The target is dCTP deaminase, with this sequence: MGLKSDKWIREQSIENQMIEPFCEENIGKGVVSYGLSSYGYDIRVGCEFKIFTNIGGTVVDPKNFDEKNVVDFIGDICIVPPNSFALARTVEYFKMPHDVLAICLGKSTYARCGIIVNVTPFEPGFNGHITIEISNTTPLPAKIYANEGIAQVLFLQGDEPCETSYADKKGKYQDQEGITLPRILK

The starting design is a 70-residue minibinder: DELEKKAKKVIEEIKDEYPDAELEAQIAKGKDGKYLAFVVAANKPGEWISLSDLEEDKKKFIKLLKEFLN

Predicted complex (target, then binder):
């Protein structure tokens, strides 16, 4: 199979609500662009952010994440401090087909500013909003614009059905609505 | 809430008093429910300032902002 085009993405989103809300146009004037493109979809970041600070916590431990490491911000423009990190989530809710894996890539507009969005996969069968992981690699504060483009999603259809989907495994982030902090299955 | 509104008003007054500083502030809420402001200005890397003492002492918050701008 292969990389899916705008025709396929549109069909899946209209018929099966793969991307909701779905923006059939690519909107780019005055904003970081978002919506349907030729071989992908530009997703938006929401208005809720968790900004990492060194004020409350002492160490970031992925096995024992301390919520004091972050502060909550809601707004149209998030300032990420120098050399710091924030979590956000997509405006869009995704319902992934069971034979399609997606890859999320940060948009070049932000990347050229030294603002790195992690490359992450959407597993087949995943349902939920996507957590966006944002690194400000610069010595300057960085602005993140809510409700505008943040990343591009590429859709890859597998050659054959997987034996176990994300939903079958009861994945850690299935059906997530808000920003989900790191989890370890116990 | 009321503390957040007080802080925003003070920040706007300081922005007006020091327009060349290009002061901006972002108010965020910590896990313990306490508010913080991340303040930025020209030629400054930015700083977190606690709002915990602002409730009855607006002058203390103003002092912290002016110290940051200096």
């Amino acid at each position: 199979m292969g990389l899916k085009s705008d025709k396929w993405i549109r069909e899946q989103s209209i018929e099966n609500q793969m991307i909701e809300p779905f923006c059939e146009e690519n909107i780019g004037k005055g904003v970081v662009s978002y919506g349907l493109s030729s071989y992908g979809y530009d997703i938006r970041v929401g208005c809720e952010f968790k900004i990492f600070t060194n004020i409350g916590g002492t160490v970031v431990d992925p096995k024992n994440f301390d919520e004091k490491n972050v502060v909550d911000f809601i707004g149209d423009i998030c300032i990420v401090p120098p050399n710091s990190f924030a979590l956000a989530r997509t405006v869009e809710y995704f319902k992934m087909p069971h034979d399609v894996l997606a890859i999320c890539l940060g948009k070049s507009t932000y990347a050229r500013c030294g603002i790195i969005v992690n490359v992450t996969p959407f597993e087949p069968g995943f349902n939920g909003h996507i957590t966006i992981e944002i690194s400000n690699t610069t010595p300057l504060p960085a602005k993140i614009y809510a409700n505008e483009g943040i990343a591009q999603v590429l859709f890859l259809q597998g050659d054959e059905p997987c034996e176990t989907s994300y939903a079958d495994k009861k994945g850690k982030y299935q059906d997530q609505e808000g920003i989900t902090l790191p989890r370890i299955l116990k | 809430d009321e503390l957040e509104k007080k802080a925003k008003k003070v920040i706007e007054e300081i922005k007006d008093e020091y327009p060349d500083a290009e002061l901006e502030a972002q108010i965020a809420k910590g896990k313990d429910g306490k508010y913080l402001a991340f303040v930025v200005a020209a030629n400054k890397p930015g700083e977190w300032i606690s709002l915990s003492d602002l409730e009855e002492d607006k002058k203390k918050f103003i002092k912290l902002l002016k110290e940051f701008l200096n």

All structures and binding outcomes described here come from computational prediction, and none has been measured.

## Design 1: Q26->M and K31->S

Q26, on the binder's first strand, lies against the target's F73, C78 and I79 and hydrogen-bonds to the backbone of I79. K31, in the loop after that strand, forms a salt bridge with the target's E67.

With both mutations, the design ranks higher than the start and becomes the working design. M26 gives up the hydrogen bond but keeps the same neighbours and also reaches the target's I51. S31 still touches E67, without a salt bridge, and the binder's V40 gains contact with I79. A flexible, nonpolar methionine plausibly suits this hydrophobic patch better than an amide does, although either mutation could account for the gain.

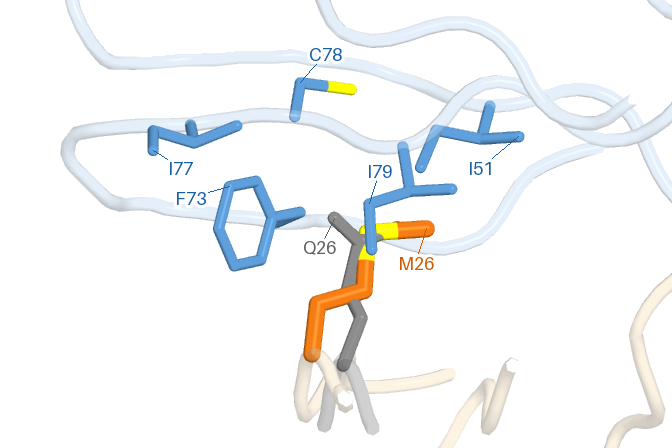
Q26->M beside the target's I51, F73, I77, C78 and I79, with the old side chain in gray, the new one in orange and target residues in blue. Dashes in these pictures mark polar contacts in a single prediction; some don't hold up in repeat predictions, and the text doesn't count them.

## Design 2: S31->A and L36->V

In the working design, S31 rests against the target's E67, and L36, on the second strand, meets the target's I55 and V71.

The pair ranks far lower and is dropped. A31 only grazes the target, and V36 keeps I55 but loses V71. Other contacts rearrange: the binder's F38 trades I79 for T53 and V71, V40 loses I79, and W48 trades T53 for P82. Trimming these side chains may let the binder settle less snugly.

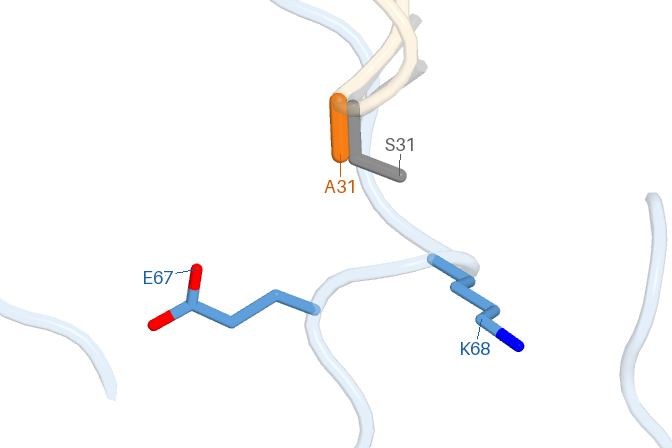
S31->A with the target's E67 and K68.

## Design 3: A28->Q, F38->Y and V40->I

The binder's A28 sits against the target's V71 and F73. On the second strand, F38 contacts the target's I79 and P81, while V40 contacts I79 and P141.

This variant is expected to be a much weaker binder, and the prediction cannot place it reliably on the target. All three side chains grow, so crowding is a reasonable guess, but no single mutation can be blamed.

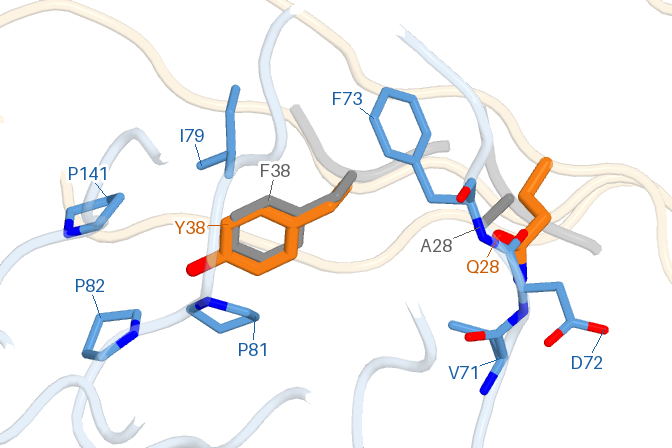
A28->Q and F38->Y, overlaid on the working design's pose, near the target's V71, F73, I79 and P81.

## Design 4: G30->F and S31->Q

G30, on the binder's first strand, only brushes the target's V71. Its neighbour S31 touches the target's E67.

The design underperforms badly in silico, and its position on the target is uncertain. An aromatic ring may not fit where glycine has no side chain at all, though the glutamine could also contribute.

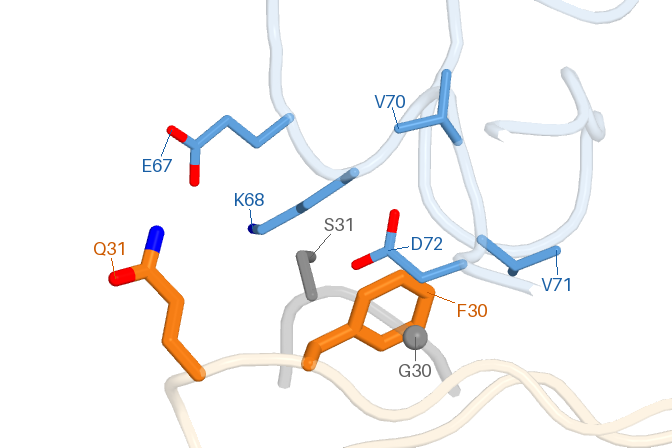
G30->F and S31->Q, overlaid on the working design's pose, near the target's E67, K68, V70, V71 and D72.

## Design 5: A28->T, K29->R and G30->I

These mutations cover a continuous stretch of the first strand. A28 contacts the target's V71 and F73, K29 makes a backbone-to-backbone hydrogen bond with the target's D72, and G30 skims V71.

The result ranks far below the working design, with no dependable binding arrangement. Arginine could in principle keep a bond made by the backbone. The branched side chains at 28 and 30 are likelier suspects, since they may hold the two backbones apart.

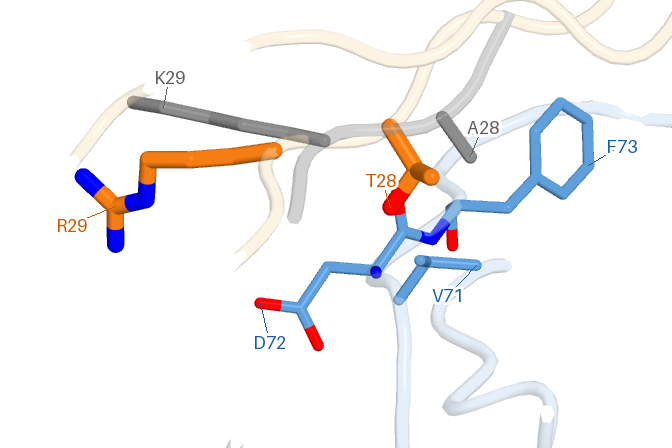
A28->T and K29->R, overlaid on the working design's pose, with the target's V71, D72 and F73.

## Design 6: E24->Q, M26->L and F38->Y

The binder's E24, on the first strand, forms a salt bridge with the target's K143. M26 lies among the target's I51, F73, C78 and I79, and F38 covers I79 and P81.

Together the mutations give a much weaker predicted binder. Q24 replaces the salt bridge with a hydrogen bond, and L26 retains I51 and F73 but loses C78 and I79. Y38 keeps the partners that phenylalanine had. The lost charge pairing and the poorer coverage at 26 are thus the more likely causes.

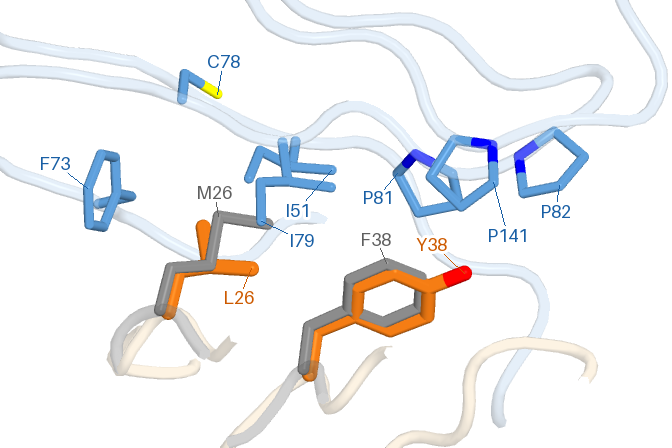
M26->L and F38->Y with the target's I51, F73, C78, I79 and P81.

## Design 7: A28->Y, F38->A and P45->R

A28 faces the target's V71 and F73, and F38 faces I79 and P81. P45, in a binder loop, has only glancing contact with the target's P82, P139 and P141.

This combination ranks much lower, and no trustworthy pose emerges. It adds a ring where a methyl group fits, removes a ring from a hydrophobic surface and replaces a proline that may shape the loop. Any of these could be costly.

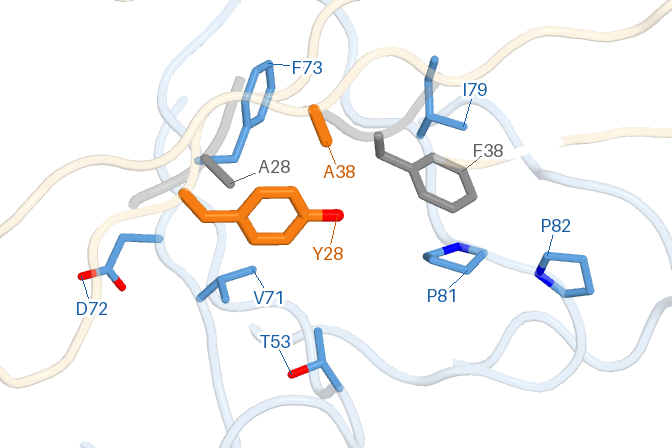
A28->Y and F38->A, overlaid on the working design's pose, near the target's V71, F73, I79 and P81.

## Design 8: A28->S

Here a lone mutation adds a hydroxyl to the binder's A28, whose methyl group touches the target's V71 and F73.

The design underperforms the working design in silico by a wide margin. S28 keeps V71 but loses F73, and the binder's S31 comes away from E67. The site appears to need a side chain that is both small and nonpolar, which also fits the poor results of the designs carrying glutamine, threonine or tyrosine here.

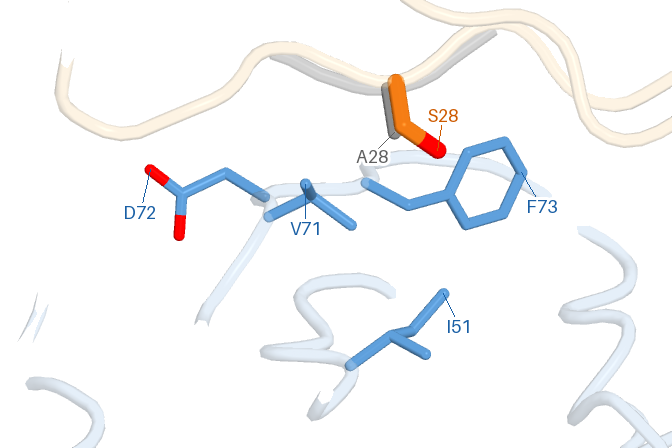
A28->S with the target's I51, V71, D72 and F73.

## Design 9: M26->V

The binder's M26 spans the target's I51, F73, C78 and I79. Valine is also hydrophobic, but shorter and branched.

A much weaker binder is expected from this swap. V26 holds F73, C78 and I79 but no longer reaches I51. Leucine in design 6 lost a different part of the same patch, so methionine's long, unbranched chain seems to be what allows full coverage.

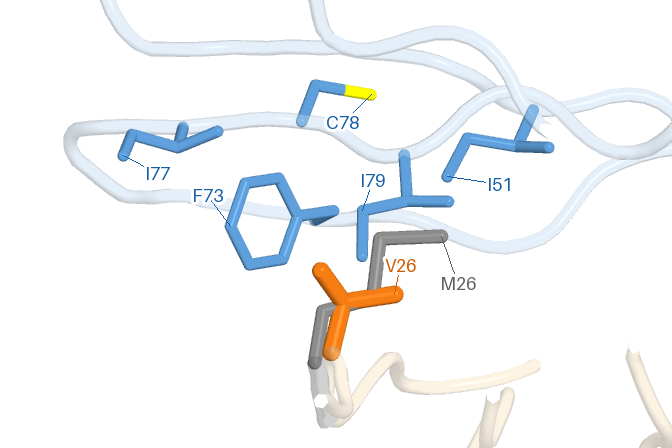
M26->V with the target's I51, F73, I77, C78 and I79.

## Design 10: L36->Q

The binder's L36 lies against the target's I55 and V71. Glutamine is similar in size but polar.

The variant ranks far lower. Q36 finds no lasting partner on the target, the binder shifts, and its S31 loses E67. An amide is probably a poor match for these aliphatic side chains, leaving this part of the binder without an anchor.

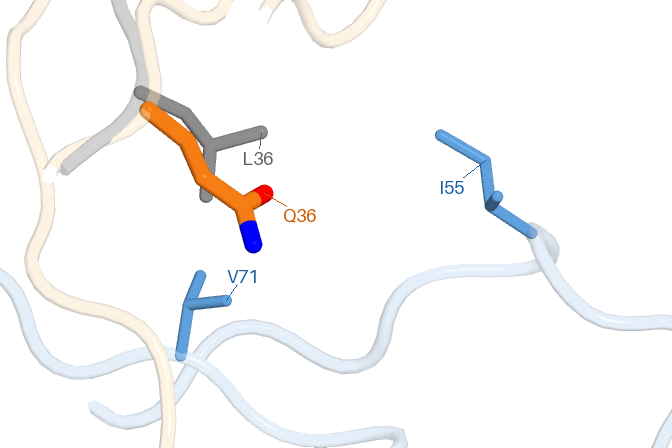
L36->Q with the target's I55 and V71.

## Design 11: F38->Y

This time F38, whose ring rests on the target's I79 and P81, is mutated on its own.

The tyrosine variant outperforms the working design in silico and takes its place. Y38 has the same partners and no new hydrogen bond appears, so the contacts do not explain the gain. The result does suggest that the losses in designs 3 and 6 came from the mutations accompanying F38->Y. A helpful mutation can be hidden by its companions.

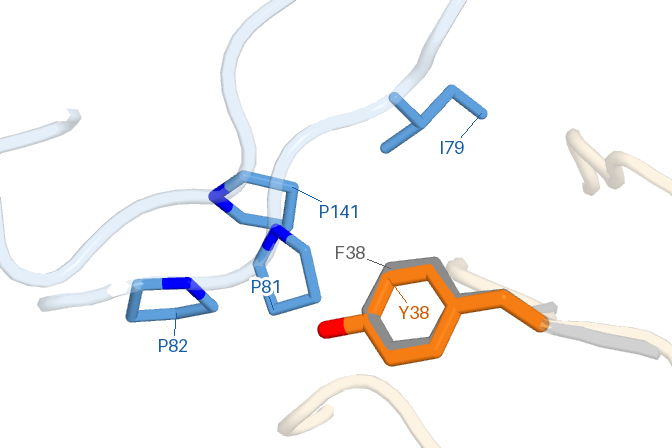
F38->Y with the target's I79, P81, P82 and P141.

## Design 12: E24->A and G30->S

The binder's E24 pairs with the target's K143, while G30 makes only faint contact with the target's V71.

The double mutant is expected to bind much more weakly and is set aside. A24 has no consistent contact with the target, S30 just skims V70 and V71, and the binder's L36 picks up I55. As in design 6, removing the negative charge at 24 accompanies a large drop, though the serine may share responsibility.

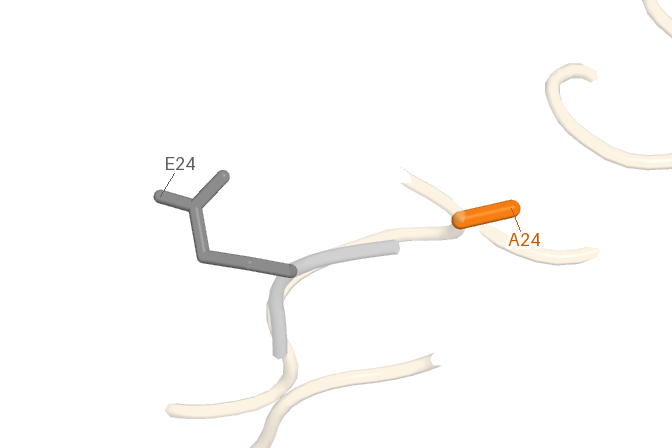
E24->A, with the previous binder overlaid on the new pose and no target residue near enough to draw.

## Design 13: D53->L

D53 lies in a binder loop and makes no sustained contact with the target.

With leucine there, the design ranks far lower and cannot be placed with confidence. Interface contacts offer no explanation. Aspartate often stabilizes turns by hydrogen bonding to nearby backbone, so the mutation may disturb the binder's own structure.

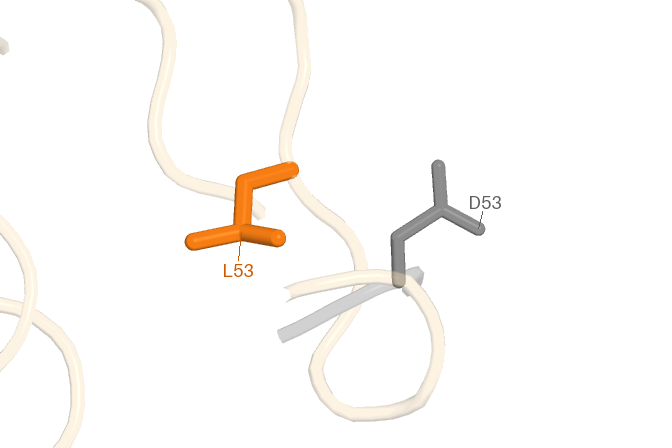
D53->L, overlaid on the working design's pose, with no target residue near enough to draw.

## Design 14: Y38->F and W48->F

Y38 contacts the target's I79 and P81. W48, on the binder's third strand, stretches across the target's T53, I55 and V71.

In silico, the design underperforms severely, and its pose is unresolved. Restoring F38 recreates design 1, which ranks well, so W48->F is the only difference from that design and the likely main cause. Phenylalanine's single ring may be too small to span the surface that tryptophan covers.

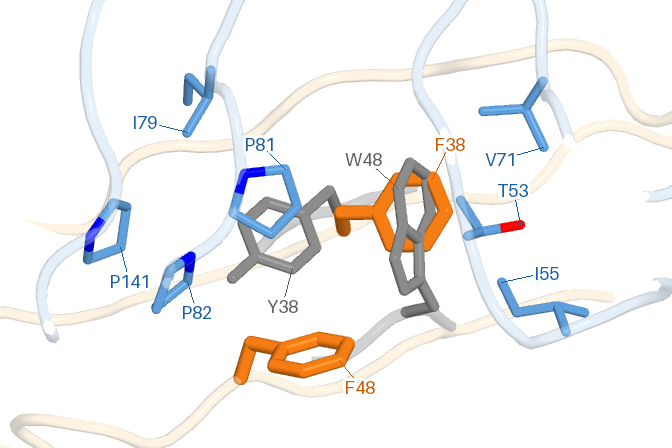
W48->F and Y38->F, overlaid on the working design's pose, near the target's T53, I55, V71, I79 and P81.

## Design 15: E24->L, I27->K and Y38->I

E24 supplies the salt bridge to the target's K143. I27, also on the first strand, grazes the target's F73, and Y38 lies over I79 and P81.

The triple mutant ranks well below the working design, a large drop, with no reliable placement on the target. It removes both the charge at 24 and the ring at 38 while adding a lysine. Each is a plausible liability, and their effects cannot be separated.

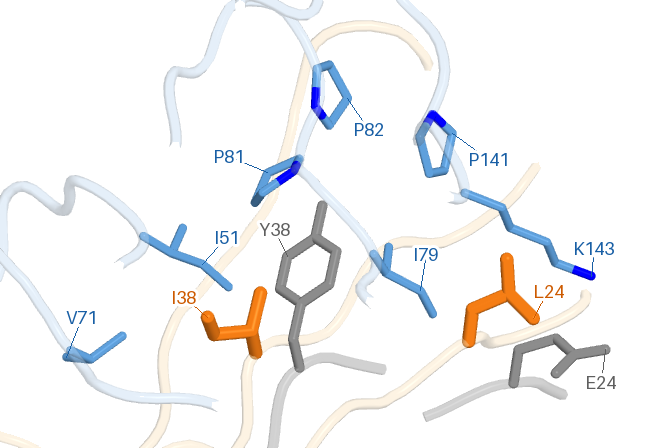
Y38->I and E24->L with the target's I79, P81, P141 and K143.

## Design 16: E24->D, G30->A and L36->W

In the working design, E24 is paired with the target's K143, G30 brushes the target's V71, and L36 rests against V71.

This design is expected to be a stronger binder, and all three mutations are kept. D24 preserves the salt bridge with a shorter side chain, A30 lightly touches V70 and V71, and W36 lies against I55 instead of V71. The set keeps an acid at 24, a small residue at 30 and a large hydrophobic one at 36, which may be why it fits. Which mutation brings the improvement is unknown.

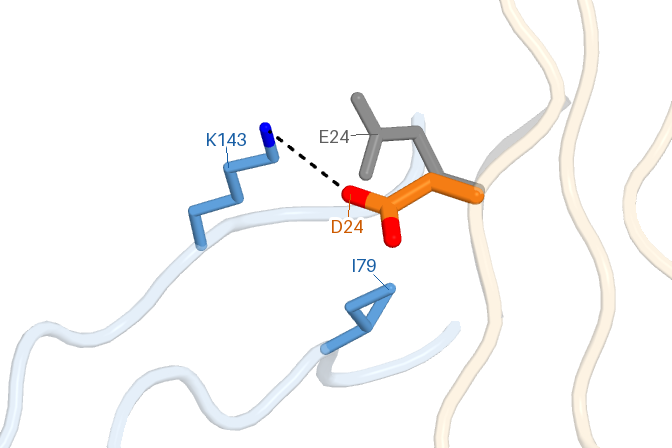
E24->D with the target's I79 and K143.

## The final design

Design 16 is the best overall, ranking far higher than the start with a confidently predicted interface. It carries E24->D, Q26->M, G30->A, K31->S, L36->W and F38->Y.

Its sequence is: DELEKKAKKVIEEIKDEYPDAELDAMIAKASDGKYWAYVVAANKPGEWISLSDLEEDKKKFIKLLKEFLN

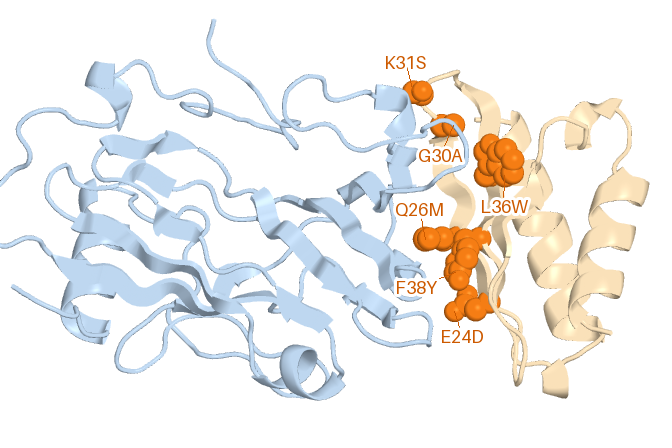
The final complex, with the target in pale blue, the binder in pale orange and side chains that differ from the start as orange spheres.

## What this target wants from a binder

The predictions favor a largely hydrophobic face built from three strands. On the first, they favor methionine at 26 to cover the target's I51, F73, C78 and I79, and alanine at 28 against V71 and F73. The backbone of residue 29 hydrogen-bonds to the target's D72, and the best designs keep glycine or alanine at 30. At the edges, they retain an acid at 24 for the target's K143 and serine at 31 beside E67, though neither position is tested alone.

On the other strands, the predictions favor leucine or tryptophan at 36 near the target's I55 and V71, and an aromatic ring at 38, preferably tyrosine, over I79 and P81. V40 contacts the target's I79 and P141, and tryptophan is preferred at 48 across T53, I55, V71 and P81.

The clearest things to avoid are a shorter, branched side chain at 26, a polar one at 28 or 36, a smaller ring at 48, and leucine in place of the binder's D53, despite its lack of lasting target contact. Bulk at 28 or 30 and loss of the charge at 24 also look unfavorable, although that evidence comes only from combined mutations.